# Side-chain swaps in a minibinder against ribosomal protein uS7

The target is uS7, a protein of the small ribosomal subunit of *Staphylococcus aureus*. The site lies along a helical stretch near its C-terminus and extends onto neighboring strands.

Target sequence: MPRKGSVPKRDVLPDPIHNSKLVTKLINKIMLDGKRGTAQRILYSAFDLVEQRSGRDALEVFEEAINNIMPVLEVKARRVGGSNYQVPVEVRPERRTTLGLRWLVNYARLRGEKTMEDRLANEILDAANNTGGAVKKREDTHKMAEANKAFAHYRW

Starting binder sequence: DFAELIRQGKTPTAKIRAMSDYLENKEDLDADIFKEFIRNAKSFKMTDDERRIVQEAVNKFTERWNAQ

Computed backbone of the complex, before any changes:
Amino acid sequence: MPRKGSVPKRDVLPDPIHNSKLVTKLINKIMLDGKRGTAQRILYSAFDLVEQRSGRDALEVFEEAINNIMPVLEVKARRVGGSNYQVPVEVRPERRTTLGLRWLVNYARLRGEKTMEDRLANEILDAANNTGGAVKKREDTHKMAEANKAFAHYRW
Amino acid sequence: DFAELIRQGKTPTAKIRAMSDYLENKEDLDADIFKEFIRNAKSFKMTDDERRIVQEAVNKFTERWNAQ
Repeated sequence: MPRKGSVPKRDVLPDPIHNSKLVTKLINKIMLDGKRGTAQRILYSAFDLVEQRSGRDALEVFEEAINNIMPVLEVKARRVGGSNYQVPVEVRPERRTTLGLRWLVNYARLRGEKTMEDRLANEILDAANNTGGAVKKREDTHKMAEANKAFAHYRW
Repeated sequence: DFAELIRQGKTPTAKIRAMSDYLENKEDLDADIFKEFIRNAKSFKMTDDERRIVQEAVNKFTERWNAQ
């Protein structure tokens, strides 16, 4: 039973290779059907490809990629007088990370390369260079927030 | 796209319904289409019922956007 006034903290252990909680969160997001070993292999193979293709430390490139994907604004439904309205809101830091990882994985999966390792590596490299599908999702999410702000002004 | 839908409508309500139905049923979510929808909606002096139609389309599109 949850306690009054508290939100359960869900924290993860750092990954065994890079000692990074962010890497563990990415592995968890990649994981399908509880296959953690497969997700780990995909992630570390993708990091090897990132290093091979960029000549840079994979963790550094990955952190740059996530920073470029994380949104600052989004729209949230608010109920006023029995009607729903869409209101632009600042994204809380923990949710920025959640959305960044979600978009990285989802848009990597949409890529045309044959393996998930390859898809993920290229999406990370693109995002670190401020391009690719996940970064475009961030840009478009900010466009949605601005359009909703303009519409709210029109209502009054 | 919206210009053609608007031209085909015979009344302001029909125009608003057509563009709102298009947005609600758009398979590919596109922020530029959403911006264009808002721009066109602002060009109408809408009744309360017409505002409700537009607000429903905005809500459904944004809910789908956030679910991606």

The binder has 68 residues, so every higher residue number below belongs to the target. It meets the site with helix 3, helix 4 and the loop between them. All structures and effects on binding described here are computed predictions, not measurements. Each mutant is made from the best design so far and compared with it.

## I38V/M46L/V58I

The triple swap I38V/M46L/V58I is predicted to be favorable for binding. In binder helix 3, the smaller V38 keeps the contact with target F151 and adds A147. In the loop, L46 lies against target W156, where methionine lay against Y154. In helix 4, the larger I58 retains target F151 and also reaches Q86.

Trimming one side chain and extending another may improve the fit around the F151 ring, but this mutant cannot apportion the credit. All three swaps are carried forward.

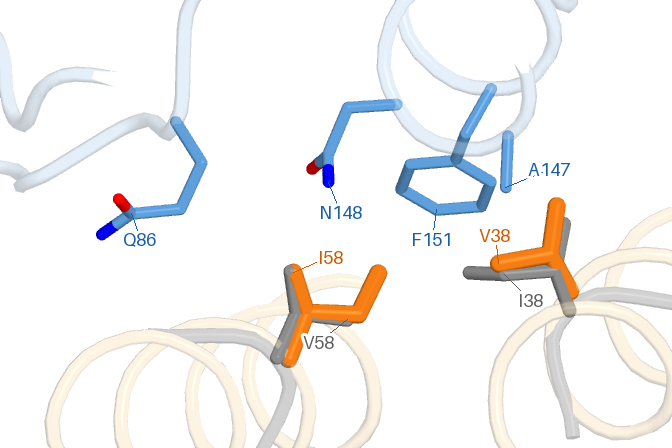
Binder swaps V58I and I38V near target Q86, A147, N148 and F151, with old side chains in gray, new ones in orange and target residues in blue. Throughout, dashed lines are the polar contacts of just the one model drawn; the description keeps to bonds found in a majority of the models.

## A31P

With A31P, predicted binding moves upward. Proline touches the same target residues as alanine: D140, K143 and M144. Next door, binder D32 gains packing against target K143, while binder N66 loses a hydrogen bond to the backbone of target V75.

These contacts do little to explain the gain. Proline restricts the backbone and often suits the first turn of a helix, so it may steady this end of helix 3. The swap is kept.

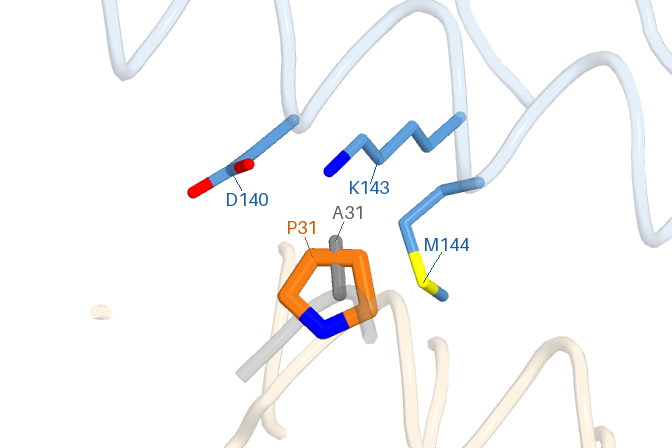
Binder swap A31P beside target D140, K143 and M144.

## F34L/F44L/R51A

Following F34L/F44L/R51A, modelled affinity is roughly maintained. Binder L34 holds target M144 and A147 but no longer reaches N148. In the loop, the backbone hydrogen bond from F44 to target Y154 disappears, and L44 makes no lasting contact. In helix 4, A51 touches target Y154, whereas arginine touched W156.

New contacts, including binder A41 against target F151, may offset the losses, and the swaps themselves may have opposing effects. This mutant is not carried forward.

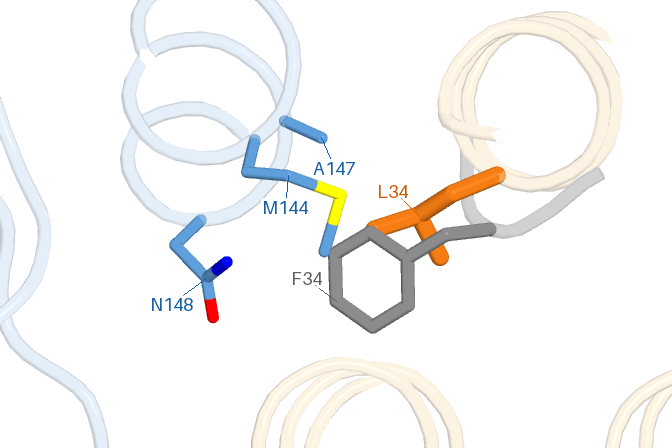
Binder swap F34L beside target M144, A147 and N148.

## T62L

T62L is predicted to be strongly unfavorable for binding. In binder helix 4, T62 sits where the target's strands meet its helix, touching V75, Q86 and M144. Leucine gives up V75 and meets N148, and hydrogen bonds from binder F44 and N59 to the target are lost.

The junction appears to suit a compact, partly polar side chain, and the bulkier leucine may shift the surrounding interface. T62 stays.

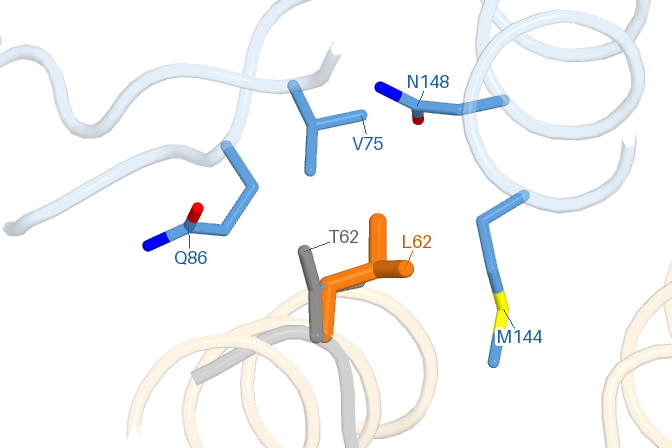
Binder swap T62L among target V75, Q86, M144 and N148.

## I58S

For I58S, the predicted direction of binding is downward. Serine still touches target F151, but the adjacent binder N59 loses its packing against target N84 and its hydrogen bond to Q86. A small hydroxyl-bearing side chain offers an aromatic ring much less nonpolar surface than isoleucine does, which probably accounts for the decline. I58 is retained.

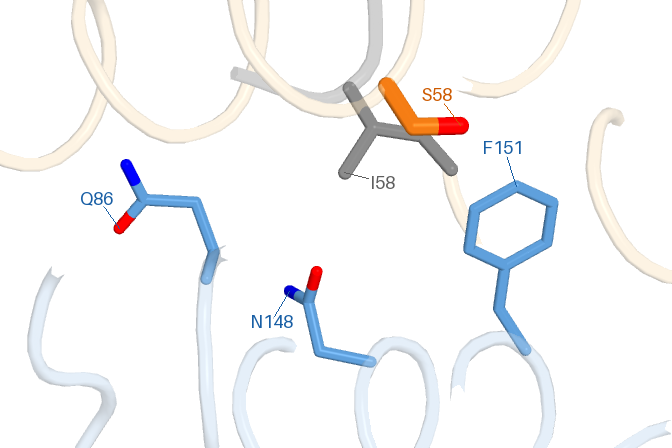
Binder swap I58S near target Q86, N148 and F151.

## F61W

Computed affinity decreases sharply after F61W. Either ring at this helix 4 position rests on target M144. With tryptophan, however, binder P31 loses target M144, binder T62 loses V75, and binder W65 loses K137. The larger indole may act as a wedge that holds its neighbors off the surface. F61 remains.

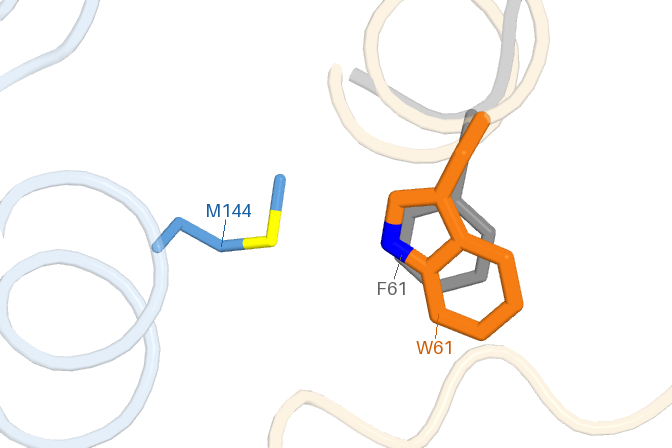
Binder swap F61W against target M144.

## K42E/I58V/W65F

K42E/I58V/W65F is predicted to be about neutral for binding. In binder helix 3, E42 stays against target Y154 but lacks lysine's hydrogen bond to the backbone of A150. Binder V58 still meets target F151. In helix 4, F65 keeps tryptophan's contacts with target K137, D140, T141 and M144 and adds a backbone hydrogen bond to K137.

Packing thus survives at all three positions, which may explain the tolerance, although each swap need not be harmless alone. The best design so far is unchanged.

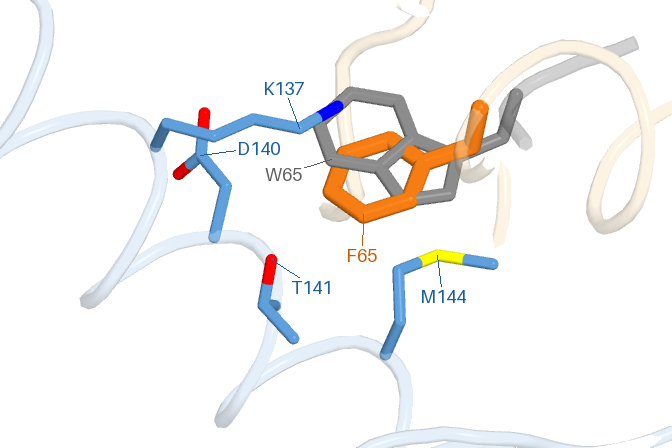
Binder swap W65F beside target K137, D140, T141 and M144.

## P31A/L46M/I58V

P31A/L46M/I58V, which restores three starting residues, sends predicted binding steeply downward. Binder A31 and M46 touch the same target residues as the side chains they replace. V58 meets target Q86 in place of F151, and binder T62 loses target M144.

Removing proline probably contributes, since A31P helps on its own, but the shares of the other two swaps are unresolved. The mutant is set aside.

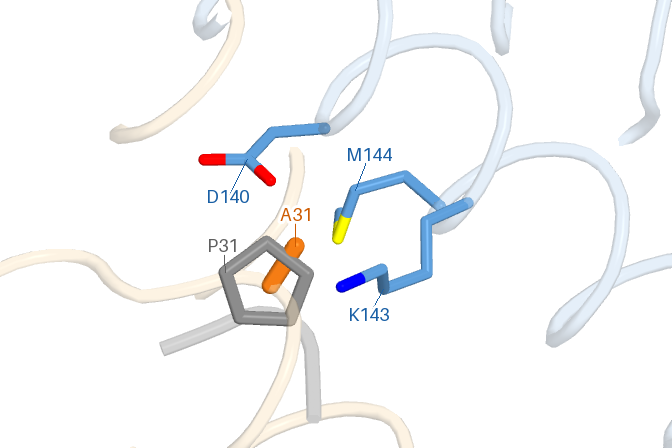
Binder swap P31A beside target D140, K143 and M144.

## P31H

Following P31H, expected affinity decreases greatly. Histidine still contacts target D140, K143 and M144, but binder D32 loses both its packing and its salt bridge with K143, and binder F34 loses target N148.

Both a smaller and a larger residue fare worse than proline while touching the same partners, which suggests that backbone shape matters here. P31 is kept.

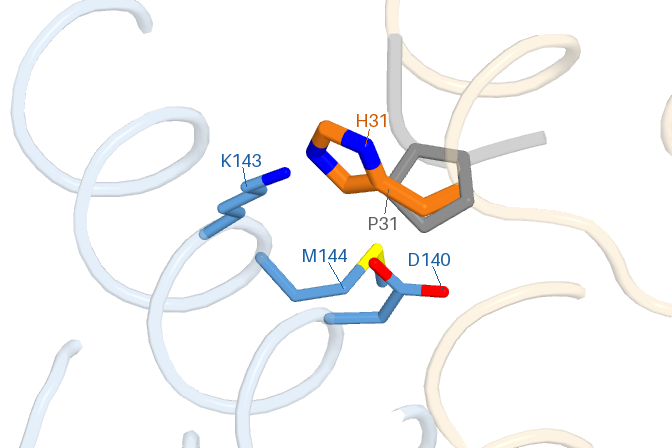
Binder swap P31H beside target D140, K143 and M144.

## F34L

F34L alone is predicted to be slightly favorable for binding. Leucine keeps target M144 and A147 and releases N148. One helical turn away, binder V38 gains target A147 and A150, and in helix 4 Q55 gains F151, although N59 and W65 lose some contacts.

A smaller hydrophobic side chain may let helix 3 settle against the target's alanines. The swap is carried forward; its small benefit may have been masked in F34L/F44L/R51A.

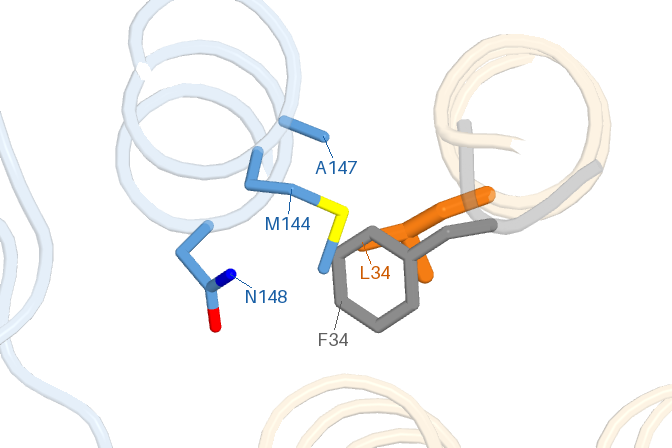
Binder swap F34L near target M144, A147 and N148.

## K42R

K42R moves predicted binding in neither direction to any clear degree. Arginine trades lysine's packing against target Y154 for a hydrogen bond to the backbone of A150. Binder R51 gains contacts with target H153, while loop residues F44 and L46 lose theirs with Y154. The charge is conserved, and the gains and losses appear to balance. K42 stays.

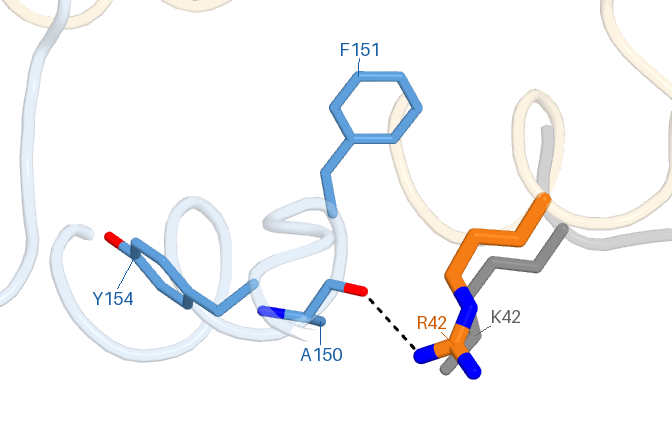
Binder swap K42R near target A150, F151 and Y154.

## V38I

Modelled affinity decreases slightly with V38I. Both side chains touch target A147, A150 and F151, but with isoleucine the binder's F44 and L46 lose target Y154, and Q55 loses F151.

This reversal isolates one swap from the first mutant and shows a mild preference for valine in the present setting, perhaps because the close approach to two alanines leaves little spare room. V38 is retained.

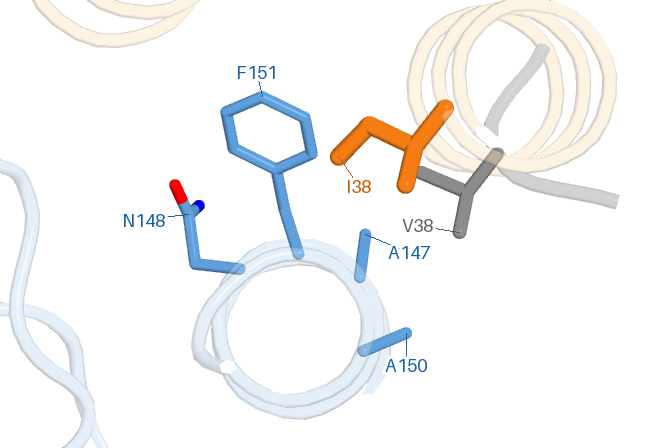
Binder swap V38I against target A147, N148, A150 and F151.

## R51E

R51E is predicted to be essentially neutral for binding. Arginine in binder helix 4 lies against target F151, whereas glutamate lies against R155. The opposite charges might attract, but no salt bridge appears, and binder V38 and L46 lose some packing. Tolerance of a charge reversal suggests that position 51 contributes little. The swap is not adopted.

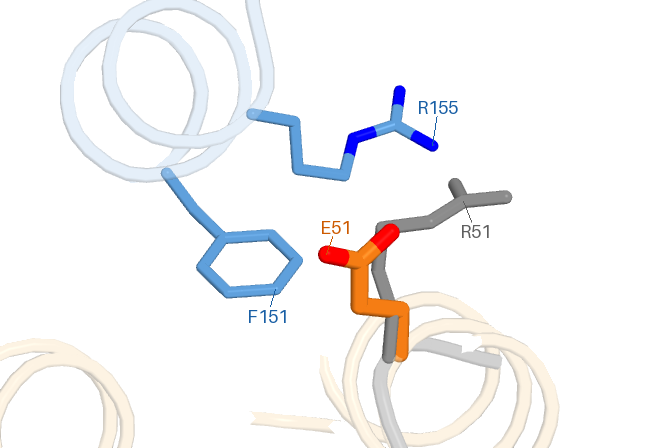
Binder swap R51E near target F151 and R155.

## K42F/N59I/W65E

With K42F/N59I/W65E, predicted binding turns sharply downward. Beforehand, binder K42 touches target Y154, N59 in helix 4 touches Y85, and W65 covers D140, T141 and M144. The mutant cannot be placed reliably on the target, so its contacts are unknown.

Replacing a broad ring with a negative charge near target D140 is a plausible cause, but the other swaps may share the blame. None is kept.

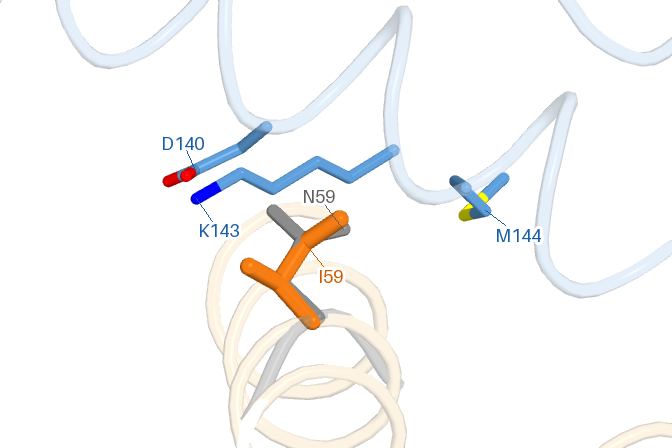
Binder swap N59I, with the previous binder superimposed on the new pose and target D140, K143 and M144 drawn.

## L34V/K42L/I58D

Following L34V/K42L/I58D, computed affinity falls by a wide margin. The replaced binder residues span the target's helical stretch: L34 at M144 and A147, I58 at F151, and K42 at Y154. Again, no dependable pose emerges.

Burying aspartate against F151 would be costly, in keeping with the serine result, although its effect cannot be separated from the other two. The mutant is discarded.

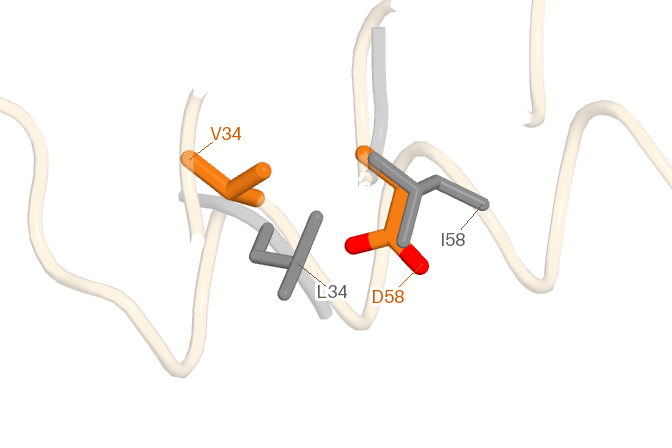
Binder swaps L34V and I58D, with the previous binder superimposed on the new pose and no target residue near enough to draw.

## W65F

W65F alone is predicted to be unfavorable for binding. Phenylalanine keeps target D140, T141 and M144 and adds packing and a backbone hydrogen bond at K137, so the local contacts do not explain the decline. Farther away, binder D32, V38 and F44 lose contacts.

The smaller ring may bury less surface. Since the same swap is tolerated in K42E/I58V/W65F, with F34 still present, any such cost seems to depend on the rest of the sequence. W65 stays.

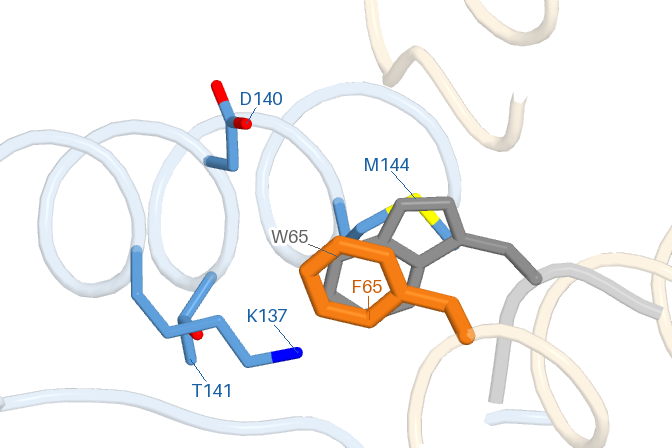
Binder swap W65F near target K137, D140, T141 and M144.

## D32S

For D32S, predicted binding moves downward. Aspartate in binder helix 3 rests against target K143 and forms a salt bridge with it, whereas serine offers only a hydrogen bond. Binder T62 and E63 also lose packing against target V75 and Q86, respectively. A neutral hydroxyl is probably a poor substitute for a negative charge beside this lysine. D32 is retained.

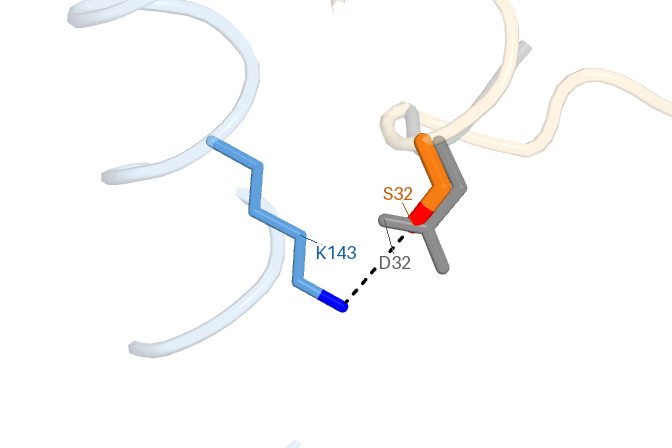
Binder swap D32S beside target K143.

## The final design: A31P/F34L/I38V/M46L/V58I

The best design overall carries A31P/F34L/I38V/M46L/V58I. It is predicted to bind far better than the starting design, and its interface is modelled with moderate confidence.

Final binder sequence: DFAELIRQGKTPTAKIRAMSDYLENKEDLDPDILKEFVRNAKSFKLTDDERRIVQEAINKFTERWNAQ

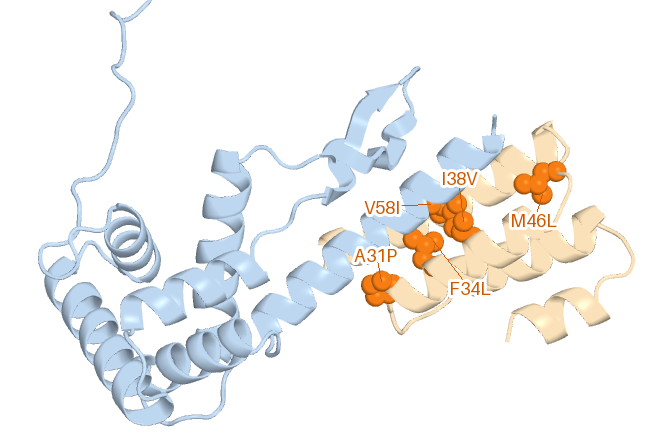
The whole final complex, with the target in pale blue, the binder in pale orange and side chains that differ from the start as orange spheres.

## What uS7 wants from a binder

The predictions favor closely sized hydrophobic side chains along the target strip formed by M144, A147, A150 and F151. On the binder, leucine at 34 and valine at 38 are slightly preferred to the larger residues tried. Position 58 favors a branched nonpolar residue against target F151, while phenylalanine at 61 and tryptophan at 65 cover the region around M144.

Around this core, the predictions favor proline at binder position 31, aspartate at 32 to pair with target K143, and a compact threonine at 62 where the target's helix and strands meet. Binder L46 covers target F151 and Y154, although its own contribution is never isolated. Positions 42 and 51 appear more forgiving.

The changes to avoid are extra bulk at binder positions 61 and 62, a polar residue at 58, loss of proline at 31 or of the charge at 32, and, in the final setting, a smaller ring at 65.